# Fitting a minibinder to citrate lyase subunit beta

How does a small protein grip a surface where exposed backbone, oily side chains and charged groups lie close together? Covering nonpolar atoms is generally favorable, but a polar group that loses its water needs a new partner. That is the problem posed by this site on bacterial citrate lyase subunit beta, or citryl-CoA lyase.

The target sequence: MLDLEDAVAVGDKDAARVAVGDFLSTGVQVLVRVNGTDTSWCADDLQMLAQWKCAVMVPKAHSASQLQSIAEQLAPGTPLVALIETAAGVNATEAICAVDTVVRAAFGSIDLGAELGVDPDLHQALQYARSAVVLGSAAAERAAPLDGVTTELGDMGMLSDDISHAVRLGFGGKLCIHPRQVAAVNQRFAPSPEELDWARKVVDEAVGGEVCVVDGKMVDKPVLARAERILLRAR

The starting binder, 72 residues long: MKKAKVEKLPGGLLKISLGGIAIYYSPANVLGLDVELNREAFGDSYVETEEDYERWVEDIARFLEEFEEEDQ

Co-folded model of the target and the binder:
Amino acid sequence: MLDLEDAVAVGDKDAARVAVGDFLSTGVQVLVRVNGTDTSWCADDLQMLAQWKCAVMVPKAHSASQLQSIAEQLAPGTPLVALIETAAGVNATEAICAVDTVVRAAFGSIDLGAELGVDPDLHQALQYARSAVVLGSAAAERAAPLDGVTTELGDMGMLSDDISHAVRLGFGGKLCIHPRQVAAVNQRFAPSPEELDWARKVVDEAVGGEVCVVDGKMVDKPVLARAERILLRAR
Amino acid sequence: MKKAKVEKLPGGLLKISLGGIAIYYSPANVLGLDVELNREAFGDSYVETEEDYERWVEDIARFLEEFEEEDQ
């Protein structure tokens, strides 16, 4: 991801936009995070990006009309990632994700924690917000959202705990800040060999749609649907 | 030949800079499930390995180095 937003000092915004545009002119396709719609820089960011094949991360996503307006300022079919990091964004997740070019939501725990006055590293503090983003994404018939970053790089135990929390809540992936996190995230969001073996057995035994028994447990429609989703995740 | 500077910023961000021009890069890419959806959304910037990340950092640095040479 290339960043035009929080990483870039106010005095460097225009220069950063020009540099990103020149880089995109080489034909590379990257995800770019624009400045928020509450800033004077957003329109210029979108005008530059409309010239190139890229994906756009929209920070502080808060409404469907906001995302639709951004989509209209970009090249047709430009993929959008909606960064849900405000209380308003959490409450509007279904409507935001229903915008045609919004391919996925991402959860921004740090900014949301600051708005709510809570510690974003405490899973309990943001558990409702995370679940609401998952539910909103599902209701909009979009891919499961991406969980926010883990900023601790020295203690891989924190990353492992955060991944487990996101998997249990139904997230489909996680934003990484360091390449060492990438393998752990991909492995933990992929089905295990045991889950793959179970899912293949369930699908094979359920030919014809009848109730059956696999590994001593009943297989019904919800169990078959779960097995089919596991096999899709492995593709 | 001038070499681009790579600075680590808070939150795992990199500032890659030369001659007052900077690109801010983060591996905060879409990772995990739905590989085909991720490729559709993120194209060439989809990072699966540390080697992919290192290649992206080098590509940005080389772009800035070549850009500086052409302007001289």
């Amino acid at each position: 991801m290339l960043d035009l937003e929080d990483a870039v000092a106010v005095g460097d915004k225009d220069a950063a936009r020009v540099a990103v545009g020149d880089f995109l002119s080489t034909g590379v396709q990257v995800l770019v995070r624009v400045n928020g719609t509450d800033t004077s820089w957003c329109a210029d960011d979108l005008q530059m990006l409309a010239q190139w094949k890229c994906a756009v991360m929209v920070p502080k996503a808060h409404s469907a009309s906001q995302l639709q307006s951004i989509a209209e300022q970009l090249a047709p079919g430009t993929p959008l990632v909606a960064l849900i990091e405000t209380a308003a964004g959490v409450n509007a997740t279904e409507a935001i994700c229903a915008v045609d070019t919004v391919v996925r939501a991402a959860f921004g725990s740090i900014d949301l924690g600051a708005e709510l006055g809570v510690d974003p590293d405490l899973h309990q503090a943001l558990q409702y917000a995370r679940s609401a983003v998952v539910l909103g994404s599902a209701a909009a018939e979009r891919a499961a959202p991406l969980d926010g970053v883990t900023t601790e790089l020295g203690d891989m135990g924190m990353l492992s705990d955060d991944i487990s929390h996101a998997v249990r809540l139904g997230f489909g992936g996680k934003l990484c800040i360091h390449p060492r996190q990438v393998a752990a995230v991909n492995q933990r969001f992929a089905p295990s060999p045991e889950e793959l073996d179970w899912a293949r057995k369930v699908v094979d035994e359920a030919v014809g749609g009848e109730v059956c028994v696999v590994d001593g447990k009943m297989v019904d429609k919800p169990v078959l649907a779960r097995a089919e989703r596991i096999l899709l995740r492995a593709r | 030949m001038k070499k681009a500077k790579v600075e680590k910023l808070p939150g795992g961000l990199l500032k890659i800079s030369l001659g007052g021009i900077a690109i801010y890069y983060s591996p905060a890419n879409v990772l995990g499930l739905d590989v085909e959806l991720n490729r559709e959304a993120f194209g060439d910037s989809y990072v699966e390995t540390e080697e992919d990340y290192e290649r992206w950092v080098e590509d940005i640095a080389r772009f800035l180095e070549e850009f500086e040479e052409e302007d001289q």

None of these binders has been made or tested; the structures and outcomes are all computed. Each round alters the current lead, the best design so far, and its replacements are carried forward only if predicted binding improves.

## Arginine in place of Ser26

Would the binder hold the target more firmly with arginine in place of Ser26? No, it is predicted to hold about as firmly as before.

This strand residue keeps its backbone hydrogen bond to target Met1. Arginine adds packing against Met1 and a salt bridge to target Asp3, but also approaches the target's positive Arg33, and some contacts elsewhere disappear. Gains and costs plausibly cancel, and the starting design remains the current lead.

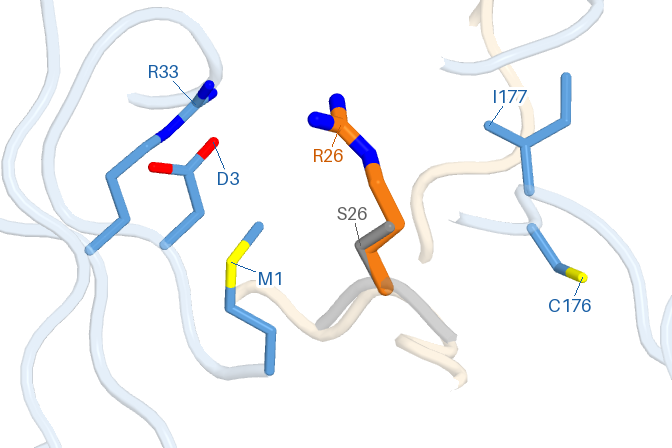
Arginine (orange) in place of Ser26 (gray), with target Met1, Asp3 and Arg33 (blue). Dashes in these pictures mark polar contacts in a single prediction; a bond that most other predictions lack is treated as absent in the text.

## Methionine in place of Gly11

If the current lead acquires methionine in place of Gly11, which way does binding move? Upward, the prediction says.

Glycine has no side chain and only grazes target Ile177 from its loop. Methionine reaches target Ile110 and Thr151, and the nonpolar surface it covers may outweigh the contacts lost at binder Pro27, Val30 and Leu33. Met11 is carried forward.

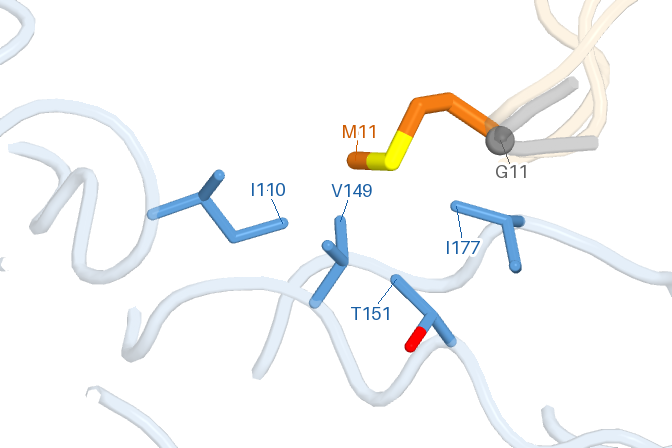
Methionine in place of Gly11, with target Ile110, Val149, Thr151 and Ile177.

## Alanine in place of Val30, arginine in place of Asp59

Do alanine in place of Val30 and arginine in place of Asp59 make the binder less effective? No, it is modelled as more effective.

The smaller alanine settles against target Leu146, which valine only brushes, and nearby binder residues gain backbone hydrogen bonds to target Gly172, Lys174 and Cys176. Perhaps the strand can now lie closer. On the second helix, aspartate scarcely reaches target Phe23, whereas arginine rests on target Val28. Both replacements are kept, though neither can be credited alone.

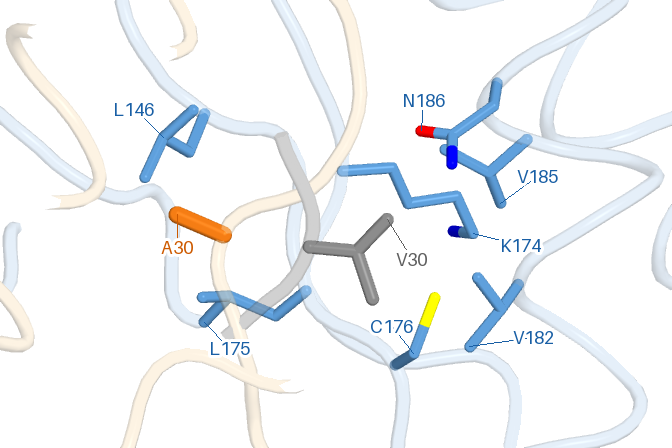
Alanine in place of binder Val30, with target Leu146, Lys174, Cys176 and Asn186.

## Isoleucine in place of Ala41

Is isoleucine in place of Ala41 expected to enhance affinity or reduce it? To enhance it.

From the first helix, alanine only skims a nonpolar patch formed by target Leu31, Ala55, Val81 and Val103. Isoleucine presses against target Leu31, Val81, Val103 and Arg104, probably filling space that a methyl group leaves empty. It joins the current lead.

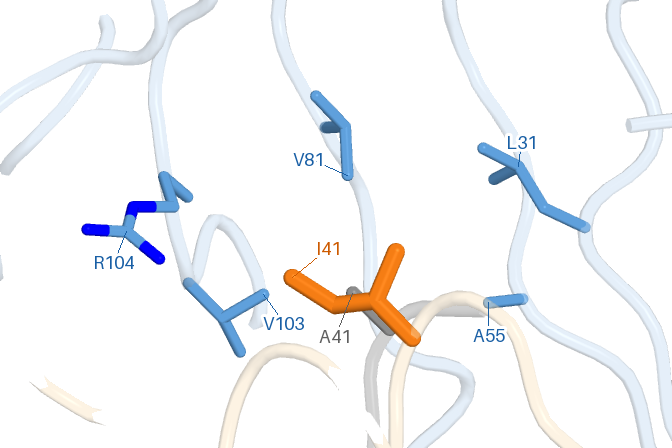
Isoleucine in place of Ala41, with target Leu31, Ala55, Val81, Val103 and Arg104.

## Alanine in place of Phe42, aspartate in place of Phe63

What is the likely effect of alanine in place of Phe42 together with aspartate in place of Phe63? A loss in predicted binding.

On the first helix, alanine gives up most of the ring's contact with target Leu31. On the second, Phe63 lies across target Asp22, Phe23 and Thr26, while aspartate keeps only the Phe23 packing and sets a negative charge beside Asp22. Lost packing and repulsion could both contribute, and the pair is dropped.

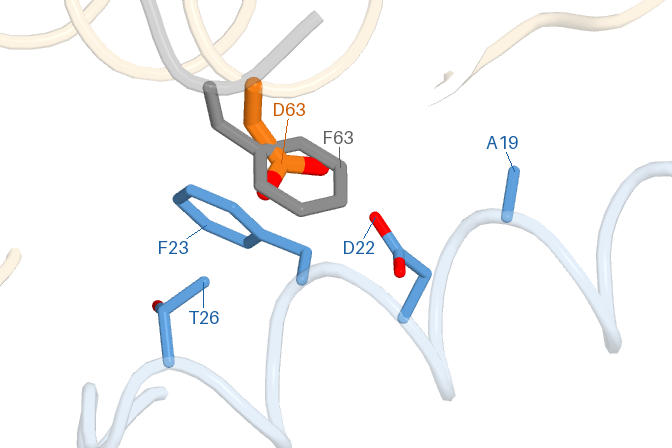
Aspartate in place of Phe63, with target Ala19, Asp22, Phe23 and Thr26.

## Leucine in place of Phe63

Would leucine in place of Phe63 give a firmer hold? No, the computed hold is weaker.

Leucine still meets target Phe23 and Thr26 but loses Asp22. Neighboring contacts shift too, with binder Ile23 leaving target Phe23 and picking up Val20. Since leucine brings no charge, the result suggests that the ring's breadth and shape matter. Phe63 stays.

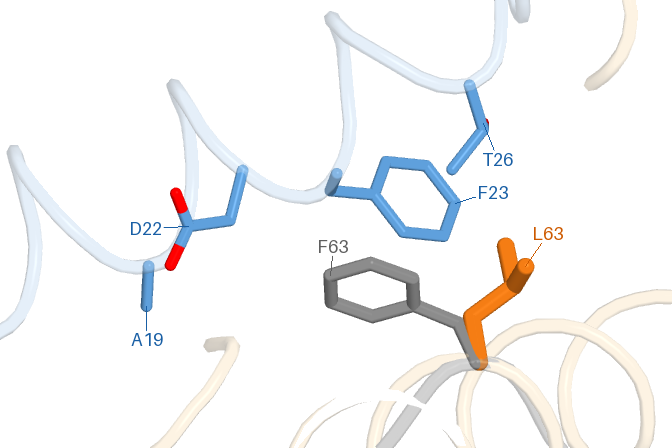
Leucine in place of Phe63, with target Ala19, Asp22, Phe23 and Thr26.

## Leucine in place of Ile60

Suppose the current lead takes leucine in place of Ile60: where does binding go? Downward, by prediction.

This second-helix position keeps its contact with target Phe23 and adds Leu2, while other binder residues gain contact with target Val28. The contacts do not explain the loss. Ile60 is retained.

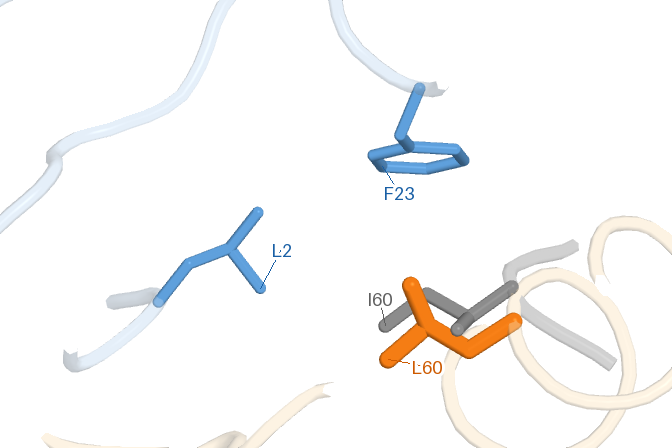
Leucine in place of Ile60, with target Leu2 and Phe23.

## Phenylalanine in place of Trp56

Does phenylalanine in place of Trp56 render the binder less effective? No, it is predicted to bind better.

Tryptophan, also on the second helix, sits against target Phe23 and Val30. Phenylalanine keeps both and adds target Val28, and binder Asp44 and Arg59 gain contacts on the same patch. The smaller ring may let the surfaces fit more snugly. Phe56 is carried forward.

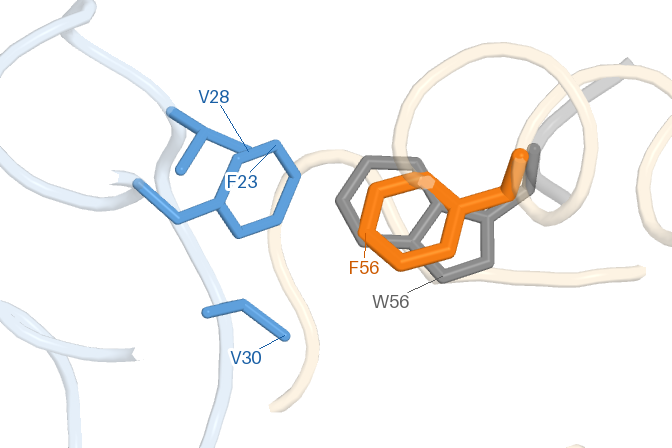
Phenylalanine in place of Trp56, with target Phe23, Val28 and Val30.

## Lysine in place of Phe67

Should we expect lysine in place of Phe67 to raise affinity or lower it? It is expected to raise it.

Late in the second helix, phenylalanine leans on target Asp22 without complementing its charge. Lysine preserves the packing and adds a salt bridge to that carboxylate, a plausible source of the gain. The current lead takes Lys67.

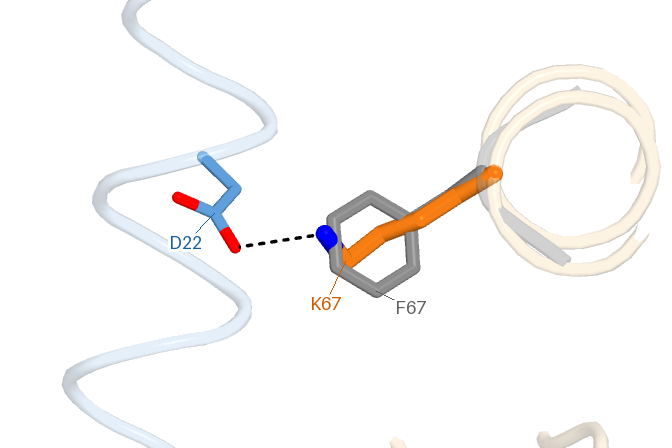
Lysine in place of Phe67, with target Asp22.

## Valine in place of Glu50

What is valine in place of Glu50 likely to do? It makes no real change to predicted binding.

Either side chain rests on target Pro179 from the second helix. Proline's ring offers a nonpolar surface, which the carbons of glutamate and valine apparently cover about equally well. Glu50 stays.

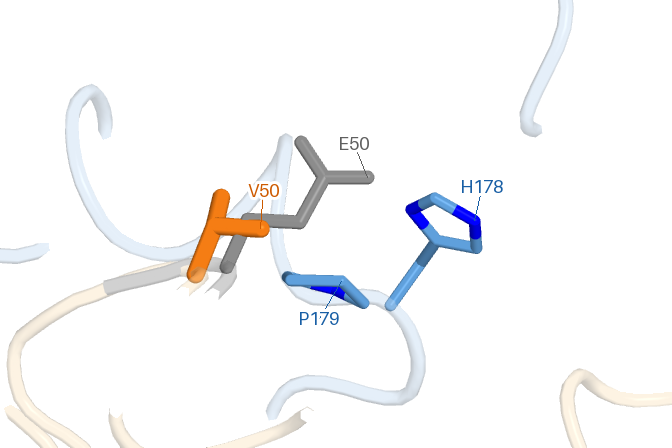
Valine in place of Glu50, with target His178 and Pro179.

## Phenylalanine in place of Arg59

With phenylalanine in place of Arg59, would the binder grip more tightly? No, its modelled grip is about the same.

Both residues lie against target Phe23 and Val28, and a new contact between binder Tyr24 and target Ala16 brings no evident benefit. Arginine's hydrocarbon stem may already supply the packing available here, and it is retained.

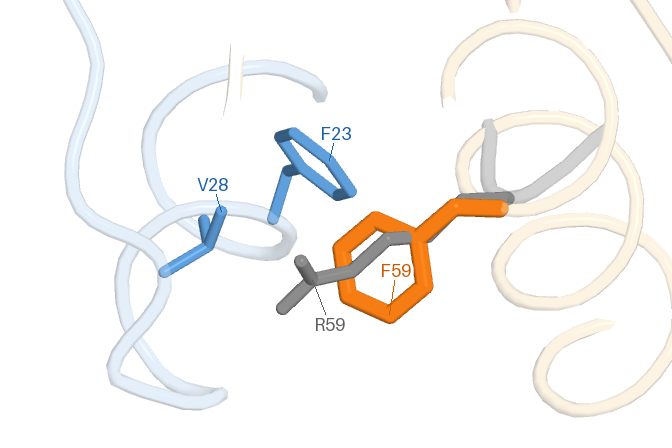
Phenylalanine in place of Arg59, with target Phe23 and Val28.

## Valine in place of Ser45, methionine in place of Phe63

Give the current lead valine in place of Ser45 and methionine in place of Phe63, and which way does binding move? Steeply downward, according to the prediction.

Valine packs against target Val30, which the loop serine only brushes. Methionine keeps target Asp22 and Phe23 but loses Thr26. Removing the ring may hurt, as the leucine variant suggests, and a branched residue might strain the loop, but these modest contact changes do not account for so large a fall. Neither replacement is kept.

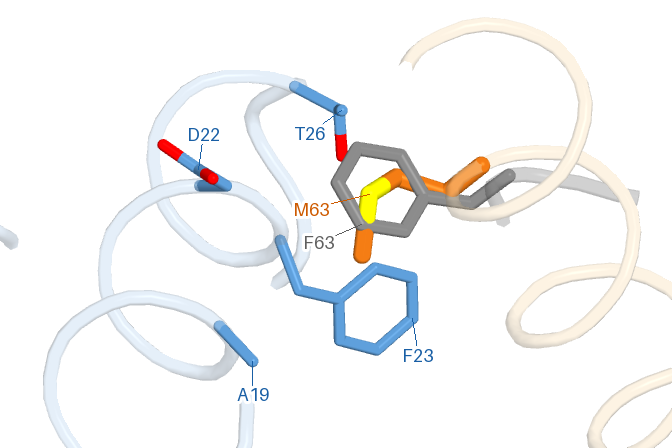
Methionine in place of Phe63, with target Ala19, Asp22, Phe23 and Thr26.

## Glycine in place of Met11, tyrosine in place of Leu33

Is the binder less effective with glycine in place of Met11 and tyrosine in place of Leu33? No, it is computed to be about equally effective.

Glycine surrenders the packing on target Ile110 and Thr151. In another loop, tyrosine keeps leucine's contacts with target Gly172 and Arg233 but loses a backbone hydrogen bond to target Arg104. Given methionine's earlier benefit, either tyrosine compensates or Met11 now matters less; the contacts cannot tell us which. The current lead is unchanged.

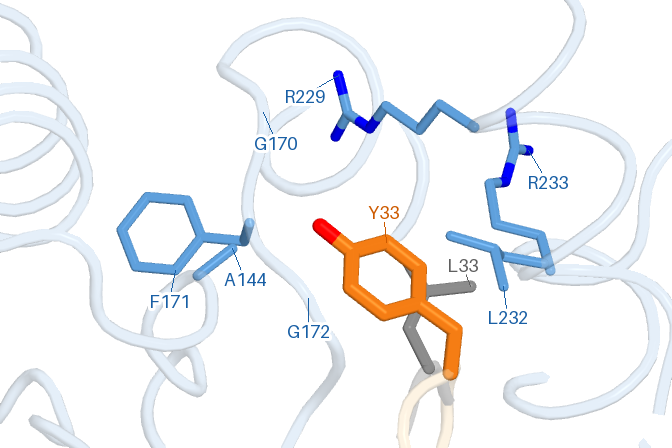
Tyrosine in place of Leu33, with target Phe171, Gly172, Leu232 and Arg233.

## Threonine in place of Phe42

Is threonine in place of Phe42 expected to strengthen binding or weaken it? It is expected to do neither.

Threonine makes only glancing contact with target Gln29, Val30 and Leu31, while binder Gly32 gains a backbone hydrogen bond to target Asn186. The ring's packing on target Leu31 therefore looks dispensable, which hints that aspartate at 63 is the costlier half of the earlier pair with alanine at 42. With no gain on offer, Phe42 stays.

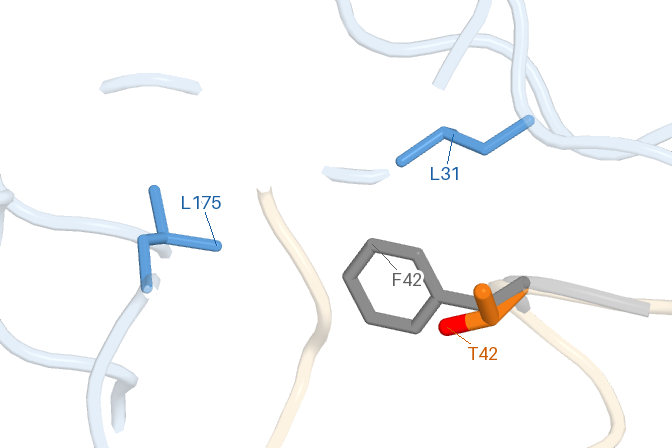
Threonine in place of Phe42, with target Leu31 and Leu175.

## Valine in place of Asp34

What is the likely effect of valine in place of Asp34? A large loss in predicted binding.

This loop aspartate forms a salt bridge with target Arg104, which valine cannot make. The variant cannot be placed reliably on the target, so its contacts are unknown. A reasonable inference is that the charge pair anchors this region, although aspartate may also support the loop's shape. Asp34 is retained.

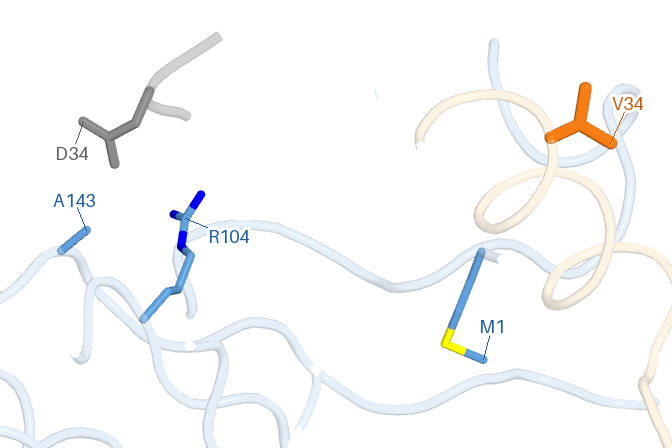
Valine in place of Asp34, overlaid on the earlier design's pose, with target Met1, Arg104 and Ala143.

## Phenylalanine in place of Tyr53

Would phenylalanine in place of Tyr53 tighten the hold? No, the predicted hold is much as before.

Both rings meet target Pro179 from the second helix, so tyrosine's hydroxyl seems to add little. Extra packing between binder Ser26 and target Met1 makes no clear difference, and Tyr53 remains.

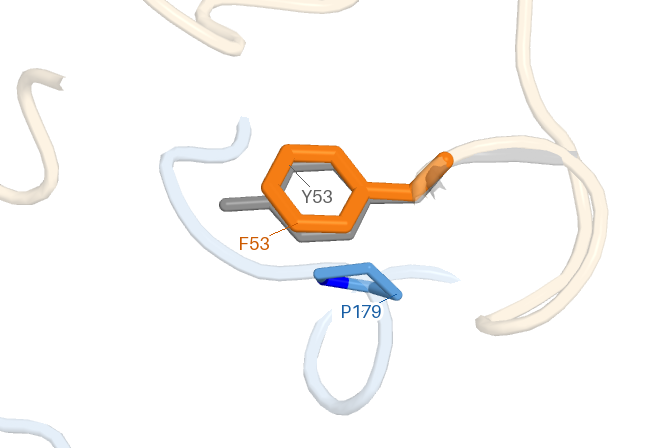
Phenylalanine in place of Tyr53, with target Pro179.

## Phenylalanine in place of Leu13, arginine in place of Ile21

If the current lead acquires phenylalanine in place of Leu13 and arginine in place of Ile21, where does binding head? It is predicted to rise.

These positions sit on successive strands. Leucine touches target Ala7, and the broader phenylalanine extends to Met1 and Asp3 as well. Isoleucine grazes target Ala19, while arginine finds no lasting partner. Elsewhere, binder Tyr24 reaches target Ala16 and binder Gly32 bonds to target Asn186, but binder Lys67 loses its salt bridge. The ring is a tempting explanation, though this round does not isolate it. Both replacements are kept.

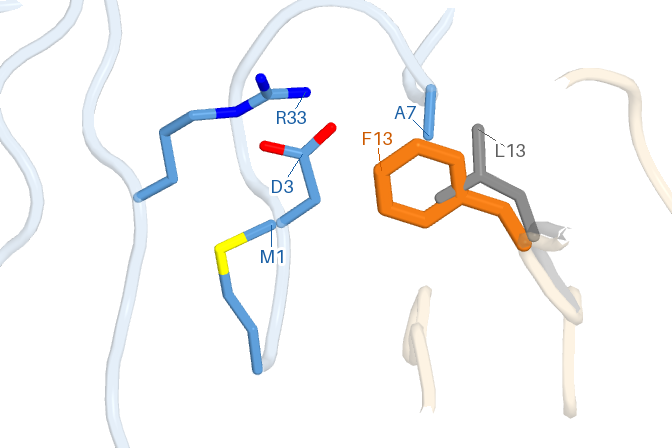
Phenylalanine in place of Leu13, with target Met1, Asp3, Ala7 and Arg33.

## Glutamate in place of Ser26

Does glutamate in place of Ser26 leave the binder less effective? No, modelled binding is about equal.

The backbone bond to target Met1 persists, and glutamate adds contact with target Ile177, while binder Gly32 and Glu50 lose their contacts with target Asn186 and Pro179, respectively. Serine, arginine and glutamate perform similarly, suggesting that this position works mainly through its backbone. Ser26 stays.

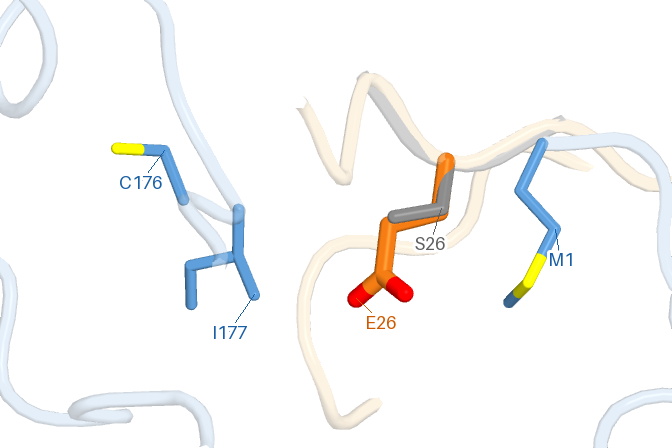
Glutamate in place of Ser26, with target Met1, Cys176 and Ile177.

## What this target wants from a binder

The best design overall carries the replacements Met11, Phe13, Arg21, Ala30, Ile41, Phe56, Arg59 and Lys67, and it is predicted to bind far better than the start, with a confidently modelled interface.

Its sequence: MKKAKVEKLPMGFLKISLGGRAIYYSPANALGLDVELNREIFGDSYVETEEDYERFVERIARFLEEKEEEDQ

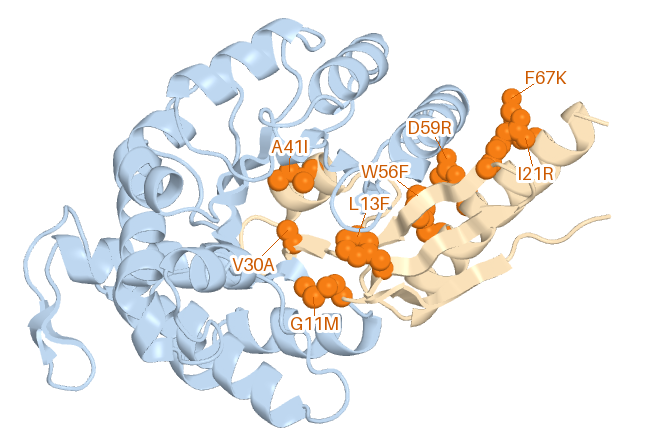
The final complex, with the target pale blue, the binder pale orange and the side chains that differ from the start as orange spheres.

The predictions favor a binder that pairs its backbone with the target's: Tyr24 and Ser26 with target Asp3 and Met1, the stretch from Ala28 to Leu33 with target Cys176, Lys174 and Gly172, and Asp44 with target Gln29.

Around that framework, they favor well-fitted nonpolar side chains. Binder Ile41 covers the patch around target Val81 and Val103, while binder Phe56, Ile60 and Phe63 gather around target Phe23. Methionine at 11 helps when introduced, though its later importance is uncertain. A small residue at 30 with arginine at 59, and a ring at 13 with arginine at 21, are supported only as pairs. Among charges, the predictions favor aspartate at 34 facing target Arg104 and lysine at 67 beside target Asp22, although the latter salt bridge is absent from the final model.

Binder positions 26, 42, 50, 53 and 59 tolerate the single replacements tried. The predictions argue against valine at 34, leucine at 60 and giving up the ring at 63, since every variant lacking it fares worse. They also caution against judging by size or added contacts alone: a smaller ring improves predicted binding at 56, while leucine at 60 touches more of the target and still lowers it.